User: The target is ribonuclease I from Enterobacteriaceae.

Target sequence: MPNTVACFGFDPDAYFGTMVRLNQEIKESEAGKFLADNYGKTVSRRDFDAAFAKSWGKENVKAVKLTCQGNPAYLTEIQISIKADAINAPLSANSFLPQPHPGNCGKTFVIDKVGY

Starting antibody Fv, numbered sequentially along each chain: VH: EVQLVESGAEVKKPGASVKVSCKASGYGVADSSIHWVRQAPGQRLEWMGWIFLKSGRTKYSQKFQDRVTITRDTSASTAYMELSSLRSEDTAIYYCARVDEYFVLTLTGLRLIDIYYWGQGTLVTVSS VL: QSALTQPASVSGSPGQSITISCTGTSSNVGLYDAVSWFQQHPGKAPKLMLYDVSKRASGVSSRFSGSKSGNTASLTISGLQAEDEADYYCSSMTEDLIAVFGGGTKLTVL

Predicted structure:
Amino acid sequence: MPNTVACFGFDPDAYFGTMVRLNQEIKESEAGKFLADNYGKTVSRRDFDAAFAKSWGKENVKAVKLTCQGNPAYLTEIQISIKADAINAPLSANSFLPQPHPGNCGKTFVIDKVGY
Amino acid sequence: EVQLVESGAEVKKPGASVKVSCKASGYGVADSSIHWVRQAPGQRLEWMGWIFLKSGRTKYSQKFQDRVTITRDTSASTAYMELSSLRSEDTAIYYCARVDEYFVLTLTGLRLIDIYYWGQGTLVTVSS
Amino acid sequence: QSALTQPASVSGSPGQSITISCTGTSSNVGLYDAVSWFQQHPGKAPKLMLYDVSKRASGVSSRFSGSKSGNTASLTISGLQAEDEADYYCSSMTEDLIAVFGGGTKLTVL
Repeated sequence: MPNTVACFGFDPDAYFGTMVRLNQEIKESEAGKFLADNYGKTVSRRDFDAAFAKSWGKENVKAVKLTCQGNPAYLTEIQISIKADAINAPLSANSFLPQPHPGNCGKTFVIDKVGY
Repeated sequence: EVQLVESGAEVKKPGASVKVSCKASGYGVADSSIHWVRQAPGQRLEWMGWIFLKSGRTKYSQKFQDRVTITRDTSASTAYMELSSLRSEDTAIYYCARVDEYFVLTLTGLRLIDIYYWGQGTLVTVSS
Repeated sequence: QSALTQPASVSGSPGQSITISCTGTSSNVGLYDAVSWFQQHPGKAPKLMLYDVSKRASGVSSRFSGSKSGNTASLTISGLQAEDEADYYCSSMTEDLIAVFGGGTKLTVL
């Protein structure tokens, strides 16, 4: 594929299917298990990052941006950056693109409903 | 620390060719594309084409496809744009832009992100 | 092929807010959220201001904001300052995987 945008531009089923597959892979990872096991609890960013690293490697924790709202901080969104050429294959340690901004959750936050 | 450095200004005669280089650096450069965009004096930005550095795959504007060739040297993280059969209207600043392309996954969405980092521009003057 | 339509010029006084529109089609602005805004001062390279419709590039003031509705993206600059005087370009990715740019908008701060 010359650019992964072409893979989705005229086929919404391929887009939706890819999104669902990738989210299932995250749900079944150690990070997904961590979120499910700690629903409603206050956790540390360090412990979440450790769970992510267990599946995907320490260098890839920077691919994850966590968005929180409120006081205490409630986790409202998880954004995971994935290399363009990795989108159509199972996730691996080489699939992720570390980014400079970890989000606004701080050192601790409450696991809320993010759907995992 | 993404940086792009273009080659120096060129003065050419009509009918000649010019080859402008663009050296990209910084994290993730192998997974980026280089776009070439020109701007004639007083005119809008005009997209010419791109190359994906990892694969060498290219896409060209229909306007330029017969005269432009975009290549790369992966070991040097450098792209090249060669424009042939130069005319006076090809006088312009030629910019390269590194475009970091990736997807952001959330529970409810998968979005394409394109982030542009621009080179300083290369003035090419075509005069007789 | 499809140029994005921007107003040729806009103006405002220091401290005011202005909005620059970028109108495309369902095959570009309406198709993807890959809409970017660039600021260009005379003689300088373009500078990325916004990407992903509304996300600010590193170091860009919160006075710059972006939105999209249907086939139209908008750049809003609040609290206008003299240094905001520049040309502003939008861009989008088309269905055919080419980049298209708007014609540019000259912002004058009076």

All structures and binding outcomes here are computed predictions, not measurements.

What does VL Y32M do?

Expert: It ranks about the same as the starting design, which remains the current lead. The pose shifts, but neither tyrosine nor methionine at this CDR-L1 position keeps a consistent contact with the target.

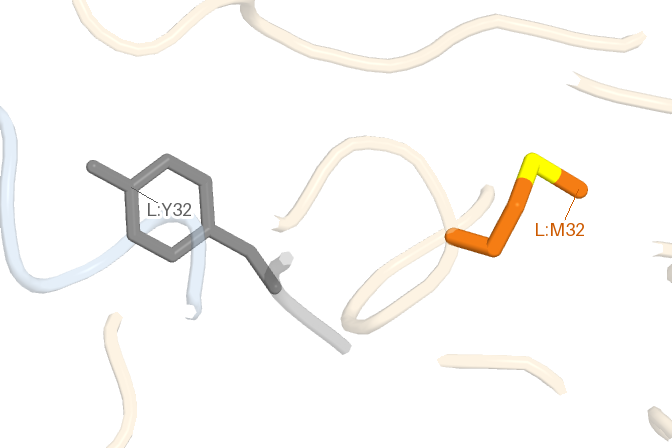
VL Y32M, with the old binder overlaid on the new pose, the old side chain gray and the new one orange; target residues, blue in close-ups, are too distant to appear. In every panel, a dashed line is a polar contact in that particular model; the text follows the consensus of the predictions, so the two can differ.

User: What about VH D31Y?

Expert: This candidate ranks worse and is dropped. The CDR-H1 aspartate forms a salt bridge with target K83, though it also lies near the like charge of target D85. With tyrosine, the pose is uncertain. Losing the bridge or adding bulk may outweigh any relief from repulsion.

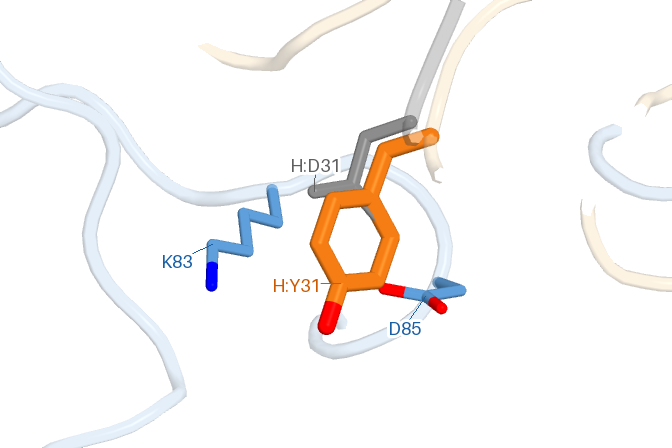
VH D31Y beside target K83 and D85.

User: And VL Y32D?

Expert: The prediction is essentially level, so the current lead stays. Unlike tyrosine, aspartate touches target N3 and hydrogen-bonds to it, while VH L110 picks up target F8. These added contacts bring no clear advantage.

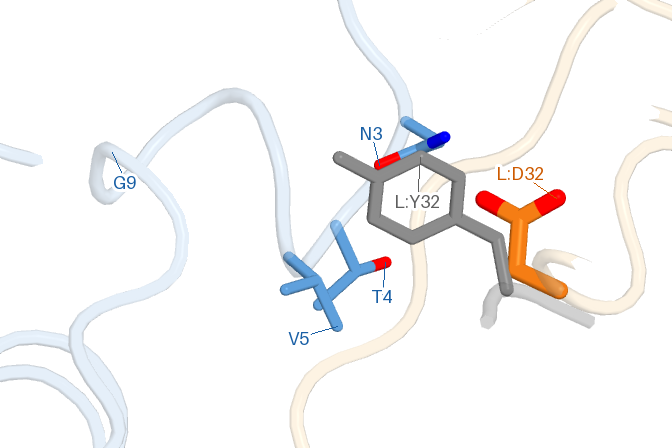
VL Y32D with target N3, T4, V5 and G9.

User: How does VH L110Y fare?

Expert: It comes out far behind in the prediction. This CDR-H3 leucine nestles against target Y15, M19 and I87, and its backbone hydrogen-bonds to that Y15. The mutant has no reliable pose. A larger, rigid ring with a polar tip probably fits this hydrophobic patch poorly, and leucine is kept.

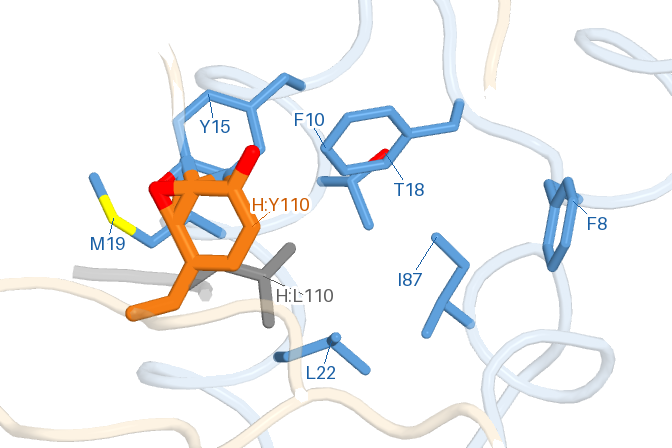
VH L110Y among target residues including Y15, M19 and I87.

User: What happens with VH R111P?

Expert: It ranks worse, so arginine stays. This CDR-H3 residue has no persistent target contact, so lost contacts do not explain why the pose becomes uncertain. Proline restricts the backbone and removes an amide hydrogen, which could distort the loop beside VH L110.

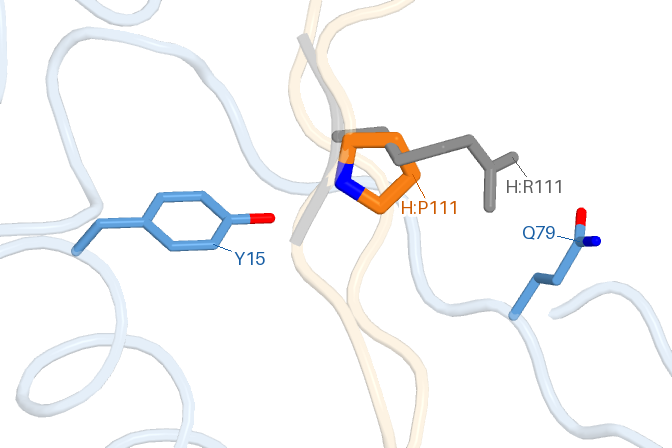
VH R111P with target Y15 and Q79.

User: And VH F103L?

Expert: That ranks far worse and is discarded. The CDR-H3 phenylalanine rests against target F8, A84 and I87, and shares a backbone hydrogen bond with target I82. With leucine, the antibody cannot be placed confidently. Both side chains are hydrophobic, which suggests that the ring's size and flat shape matter.

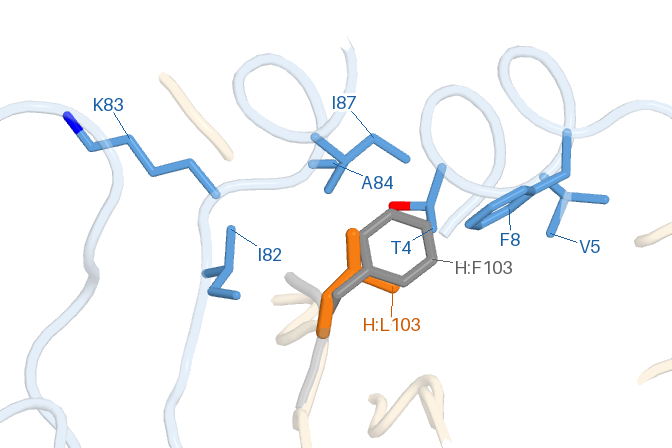
VH F103L near target F8, I82, A84 and I87.

User: What does VH K54E do?

Expert: It comes out far ahead in the prediction and becomes the current lead. The CDR-H2 lysine forms a salt bridge with target D85, whereas glutamate has no lasting target contact. The pose shifts, however: VH R57 now bridges to target D85, VH S55 hydrogen-bonds to it, and VH F52 meets target A84. VH D31 also no longer sits near the like charge of target D85. The benefit therefore seems indirect, with the charge reversal favoring a better arrangement of its neighbors.

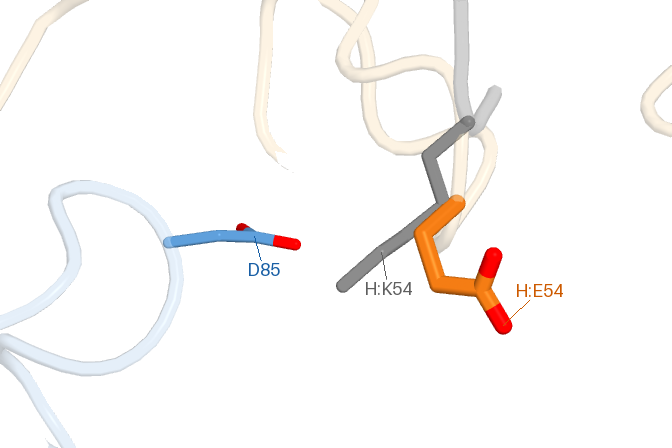
VH K54E beside target D85.

User: On that background, what about VH V104N?

Expert: The candidate falls far behind, and valine stays. Valine lies against target Q79, between two CDR-H3 residues whose backbones bond to a target strand. Asparagine leaves no dependable pose. Beta-branched valine favors an extended backbone, so the mutation may undermine that pairing.

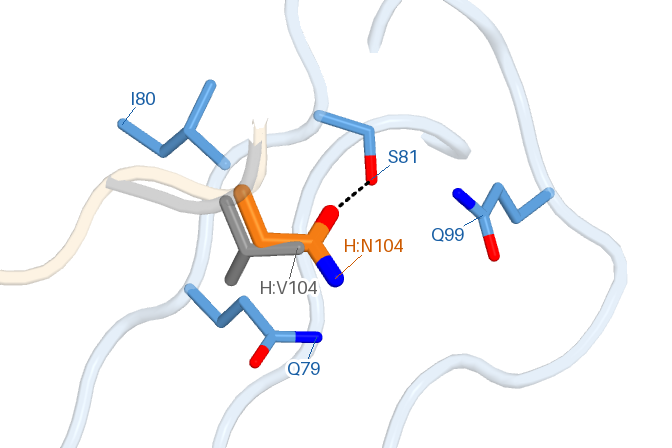
VH V104N with target Q79, I80, S81 and Q99.

User: How does VL E95F fare?

Expert: It ranks better and joins VH K54E in the current lead. In CDR-L3, glutamate touches target P12; in a shifted pose, phenylalanine meets target Y15, T18 and I87. A ring plausibly suits this largely nonpolar helical surface better than a charge does. Elsewhere, VH L110 gains target L22, while VH F52 loses target A84 and VH L105 loses target M19.

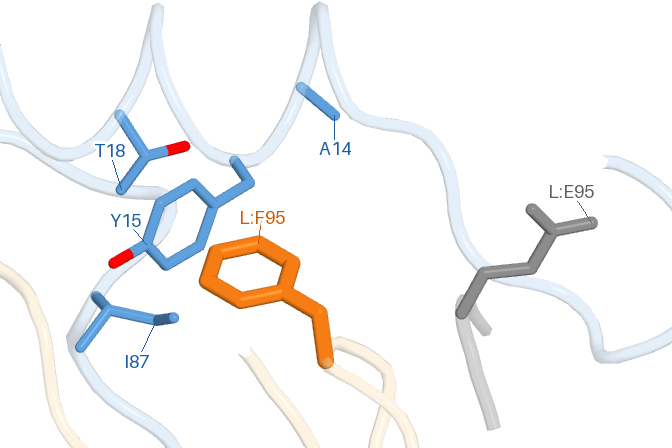
VL E95F near target A14, Y15, T18 and I87, with the old binder overlaid on the new pose.

User: And VH Y102N?

Expert: The ranking hardly moves, so tyrosine is retained. This CDR-H3 ring lies against target S81 and L97. Asparagine keeps the leucine contact and hydrogen-bonds to the serine, apparently an even trade of packing for a polar interaction.

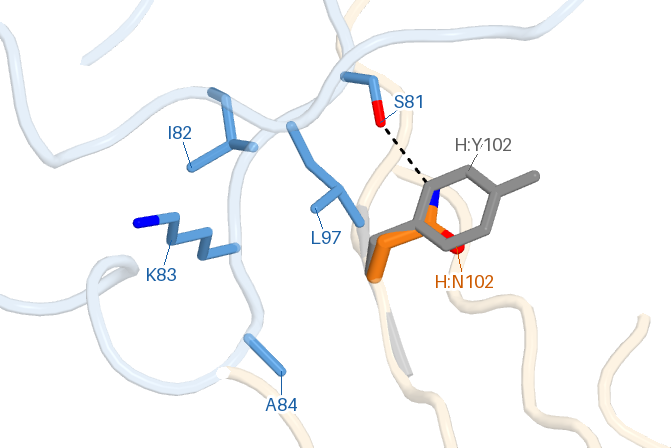
VH Y102N with target residues including S81 and L97.

User: What happens with VH L107F?

Expert: It roughly ties with the current lead and is not adopted. Both CDR-H3 residues touch target G115 and hydrogen-bond through their backbone to target N23. Phenylalanine also reaches target V114 and Y116, but the pose shifts and VH D31 loses its salt bridge to target K83. Gain and loss may cancel.

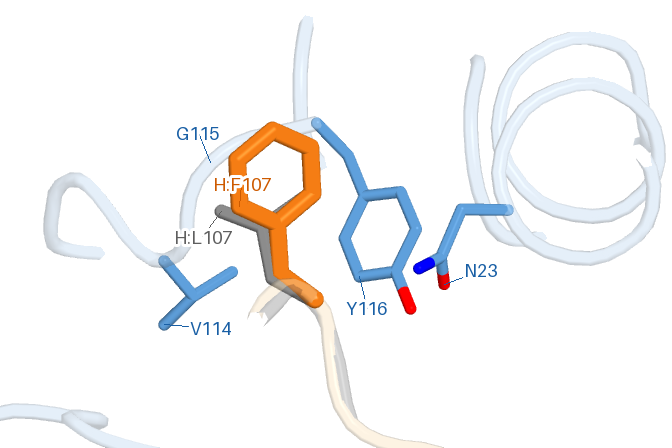
VH L107F beside target N23, V114, G115 and Y116.

User: What about VL S27W?

Expert: It ranks about level, leaving serine in place. The CDR-L1 serine only grazes target F10, whereas tryptophan makes fuller contact. The salt bridge from VH D31 to target K83 disappears here too, possibly offsetting the aromatic packing.

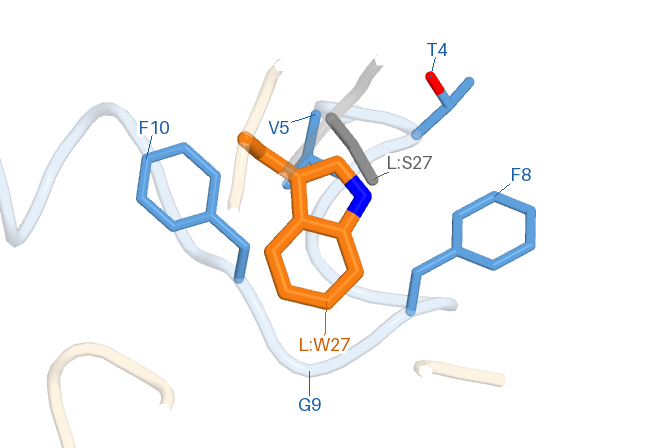
VL S27W near target F8, G9 and F10.

User: And VL T94A?

Expert: There is no real change in rank, and the current lead stands. The CDR-L3 threonine sits against target F8, while alanine just brushes target G9. The threonine's packing thus appears dispensable.

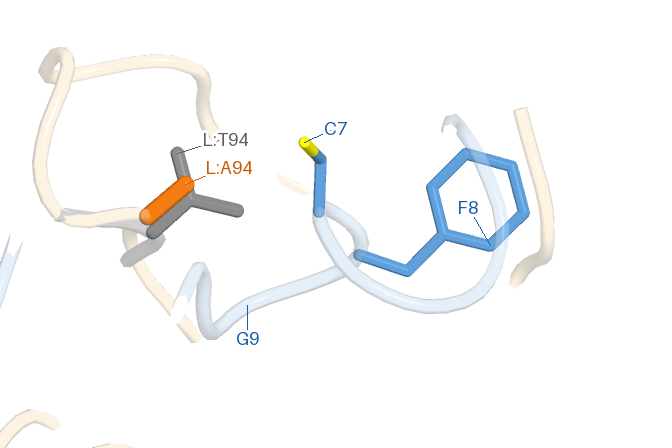
VL T94A with target C7, F8 and G9.

User: What does VL L97N do?

Expert: This mutation ranks far worse and is rejected. In the current lead, the CDR-L3 leucine only skims target A84. Asparagine hydrogen-bonds to target N3 and touches target V5, but the pose shifts: VL F95 loses target Y15 and T18, and VH F52 loses target D85. The new contacts seem to come at the cost of more valuable ones.

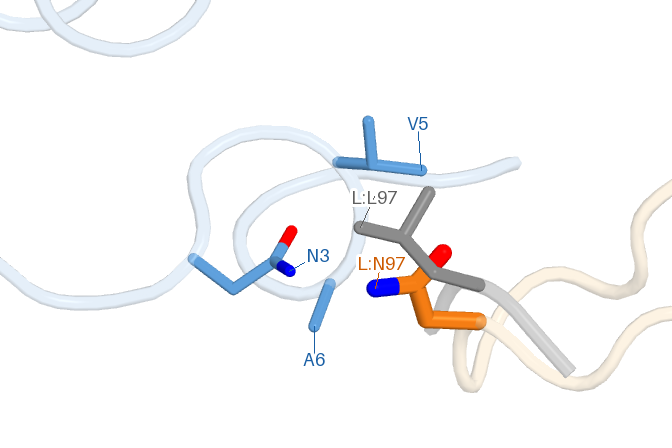
VL L97N near target N3, V5 and A6, with the old binder overlaid on the new pose.

User: How does VH L105G fare?

Expert: It comes out behind in the prediction, so leucine remains. This CDR-H3 side chain fits against target L22, N23 and I82, between a helix and a strand. Glycine preserves the backbone hydrogen bond with target I80 but gives up that packing, and VH T106 loses its backbone bond to target N23. The leucine probably both fills space and steadies the loop.

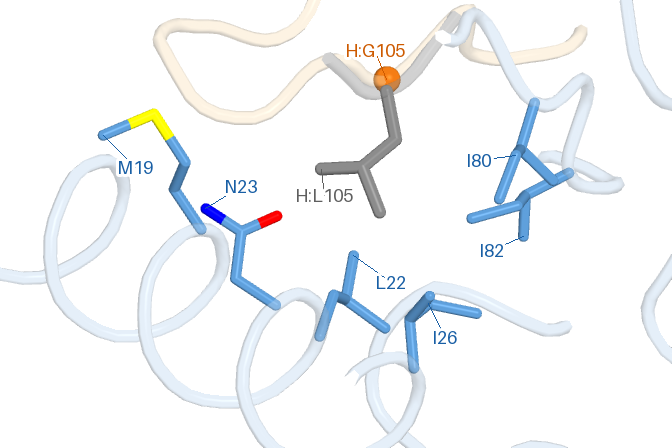
VH L105G among target residues including L22, N23, I80 and I82.

User: And VL Y32W?

Expert: It ranks better and becomes the current lead. By now the CDR-L1 tyrosine lightly touches target F8; tryptophan instead settles against target F10 and Y15, and VH F52 regains target A84. The larger ring system likely covers this aromatic patch more fully. Methionine and aspartate make little difference here, but those candidates lack VH K54E and VL E95F, so the comparison is indirect.

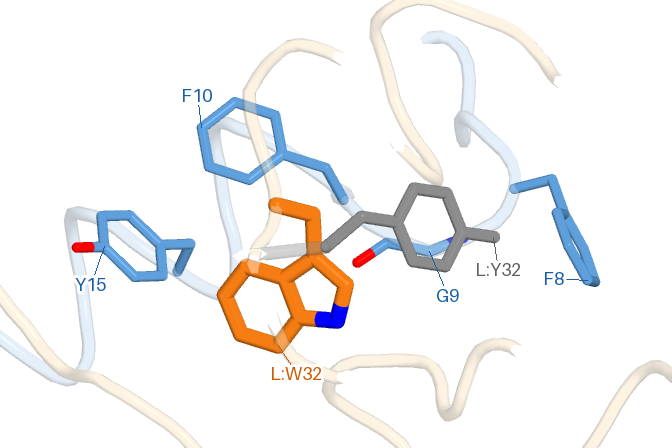
VL Y32W with target F8, G9, F10 and Y15.

User: Which design is best overall?

Expert: The one combining VH K54E, VL E95F and VL Y32W. It ranks far better than the start, and its interface is predicted with confidence.

Final sequence: VH: EVQLVESGAEVKKPGASVKVSCKASGYGVADSSIHWVRQAPGQRLEWMGWIFLESGRTKYSQKFQDRVTITRDTSASTAYMELSSLRSEDTAIYYCARVDEYFVLTLTGLRLIDIYYWGQGTLVTVSS VL: QSALTQPASVSGSPGQSITISCTGTSSNVGLWDAVSWFQQHPGKAPKLMLYDVSKRASGVSSRFSGSKSGNTASLTISGLQAEDEADYYCSSMTFDLIAVFGGGTKLTVL

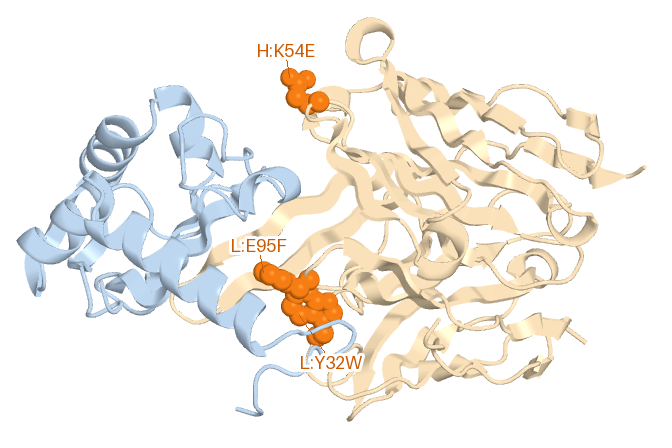
The whole final complex, with the target pale blue, the binder pale orange and the side chains of VH K54E, VL E95F and VL Y32W as orange spheres.

User: What does this target want from a binder?

Expert: The predictions favor a CDR-H3 whose backbone pairs with target I80 and I82, supported by well-fitted hydrophobic side chains: aromatic VH F103, beta-branched VH V104, and the leucines VH L105 and VH L110.

Around target K83 and D85, they favor complementary charges and hydrogen bonds. VH D31 pairs with the lysine, while VH R57 and VH S55 engage the aspartate. Glutamate is preferred to lysine at VH 54, apparently because it permits this arrangement.

From VL, they favor aromatic side chains around target Y15, with VL W32 also covering target F10 and VL F95 reaching target A14 and T18. VH 102, VH 107, VL 27 and VL 94 tolerate the mutations tried, without gain.

The predictions argue against shrinking VH F103 or VH L105, putting tyrosine at VH 31 or VH 110, proline at VH 111, or asparagine at VH 104 or VL 97. They also discourage adding a local contact at the expense of established ones, so each mutation is best judged across the whole interface.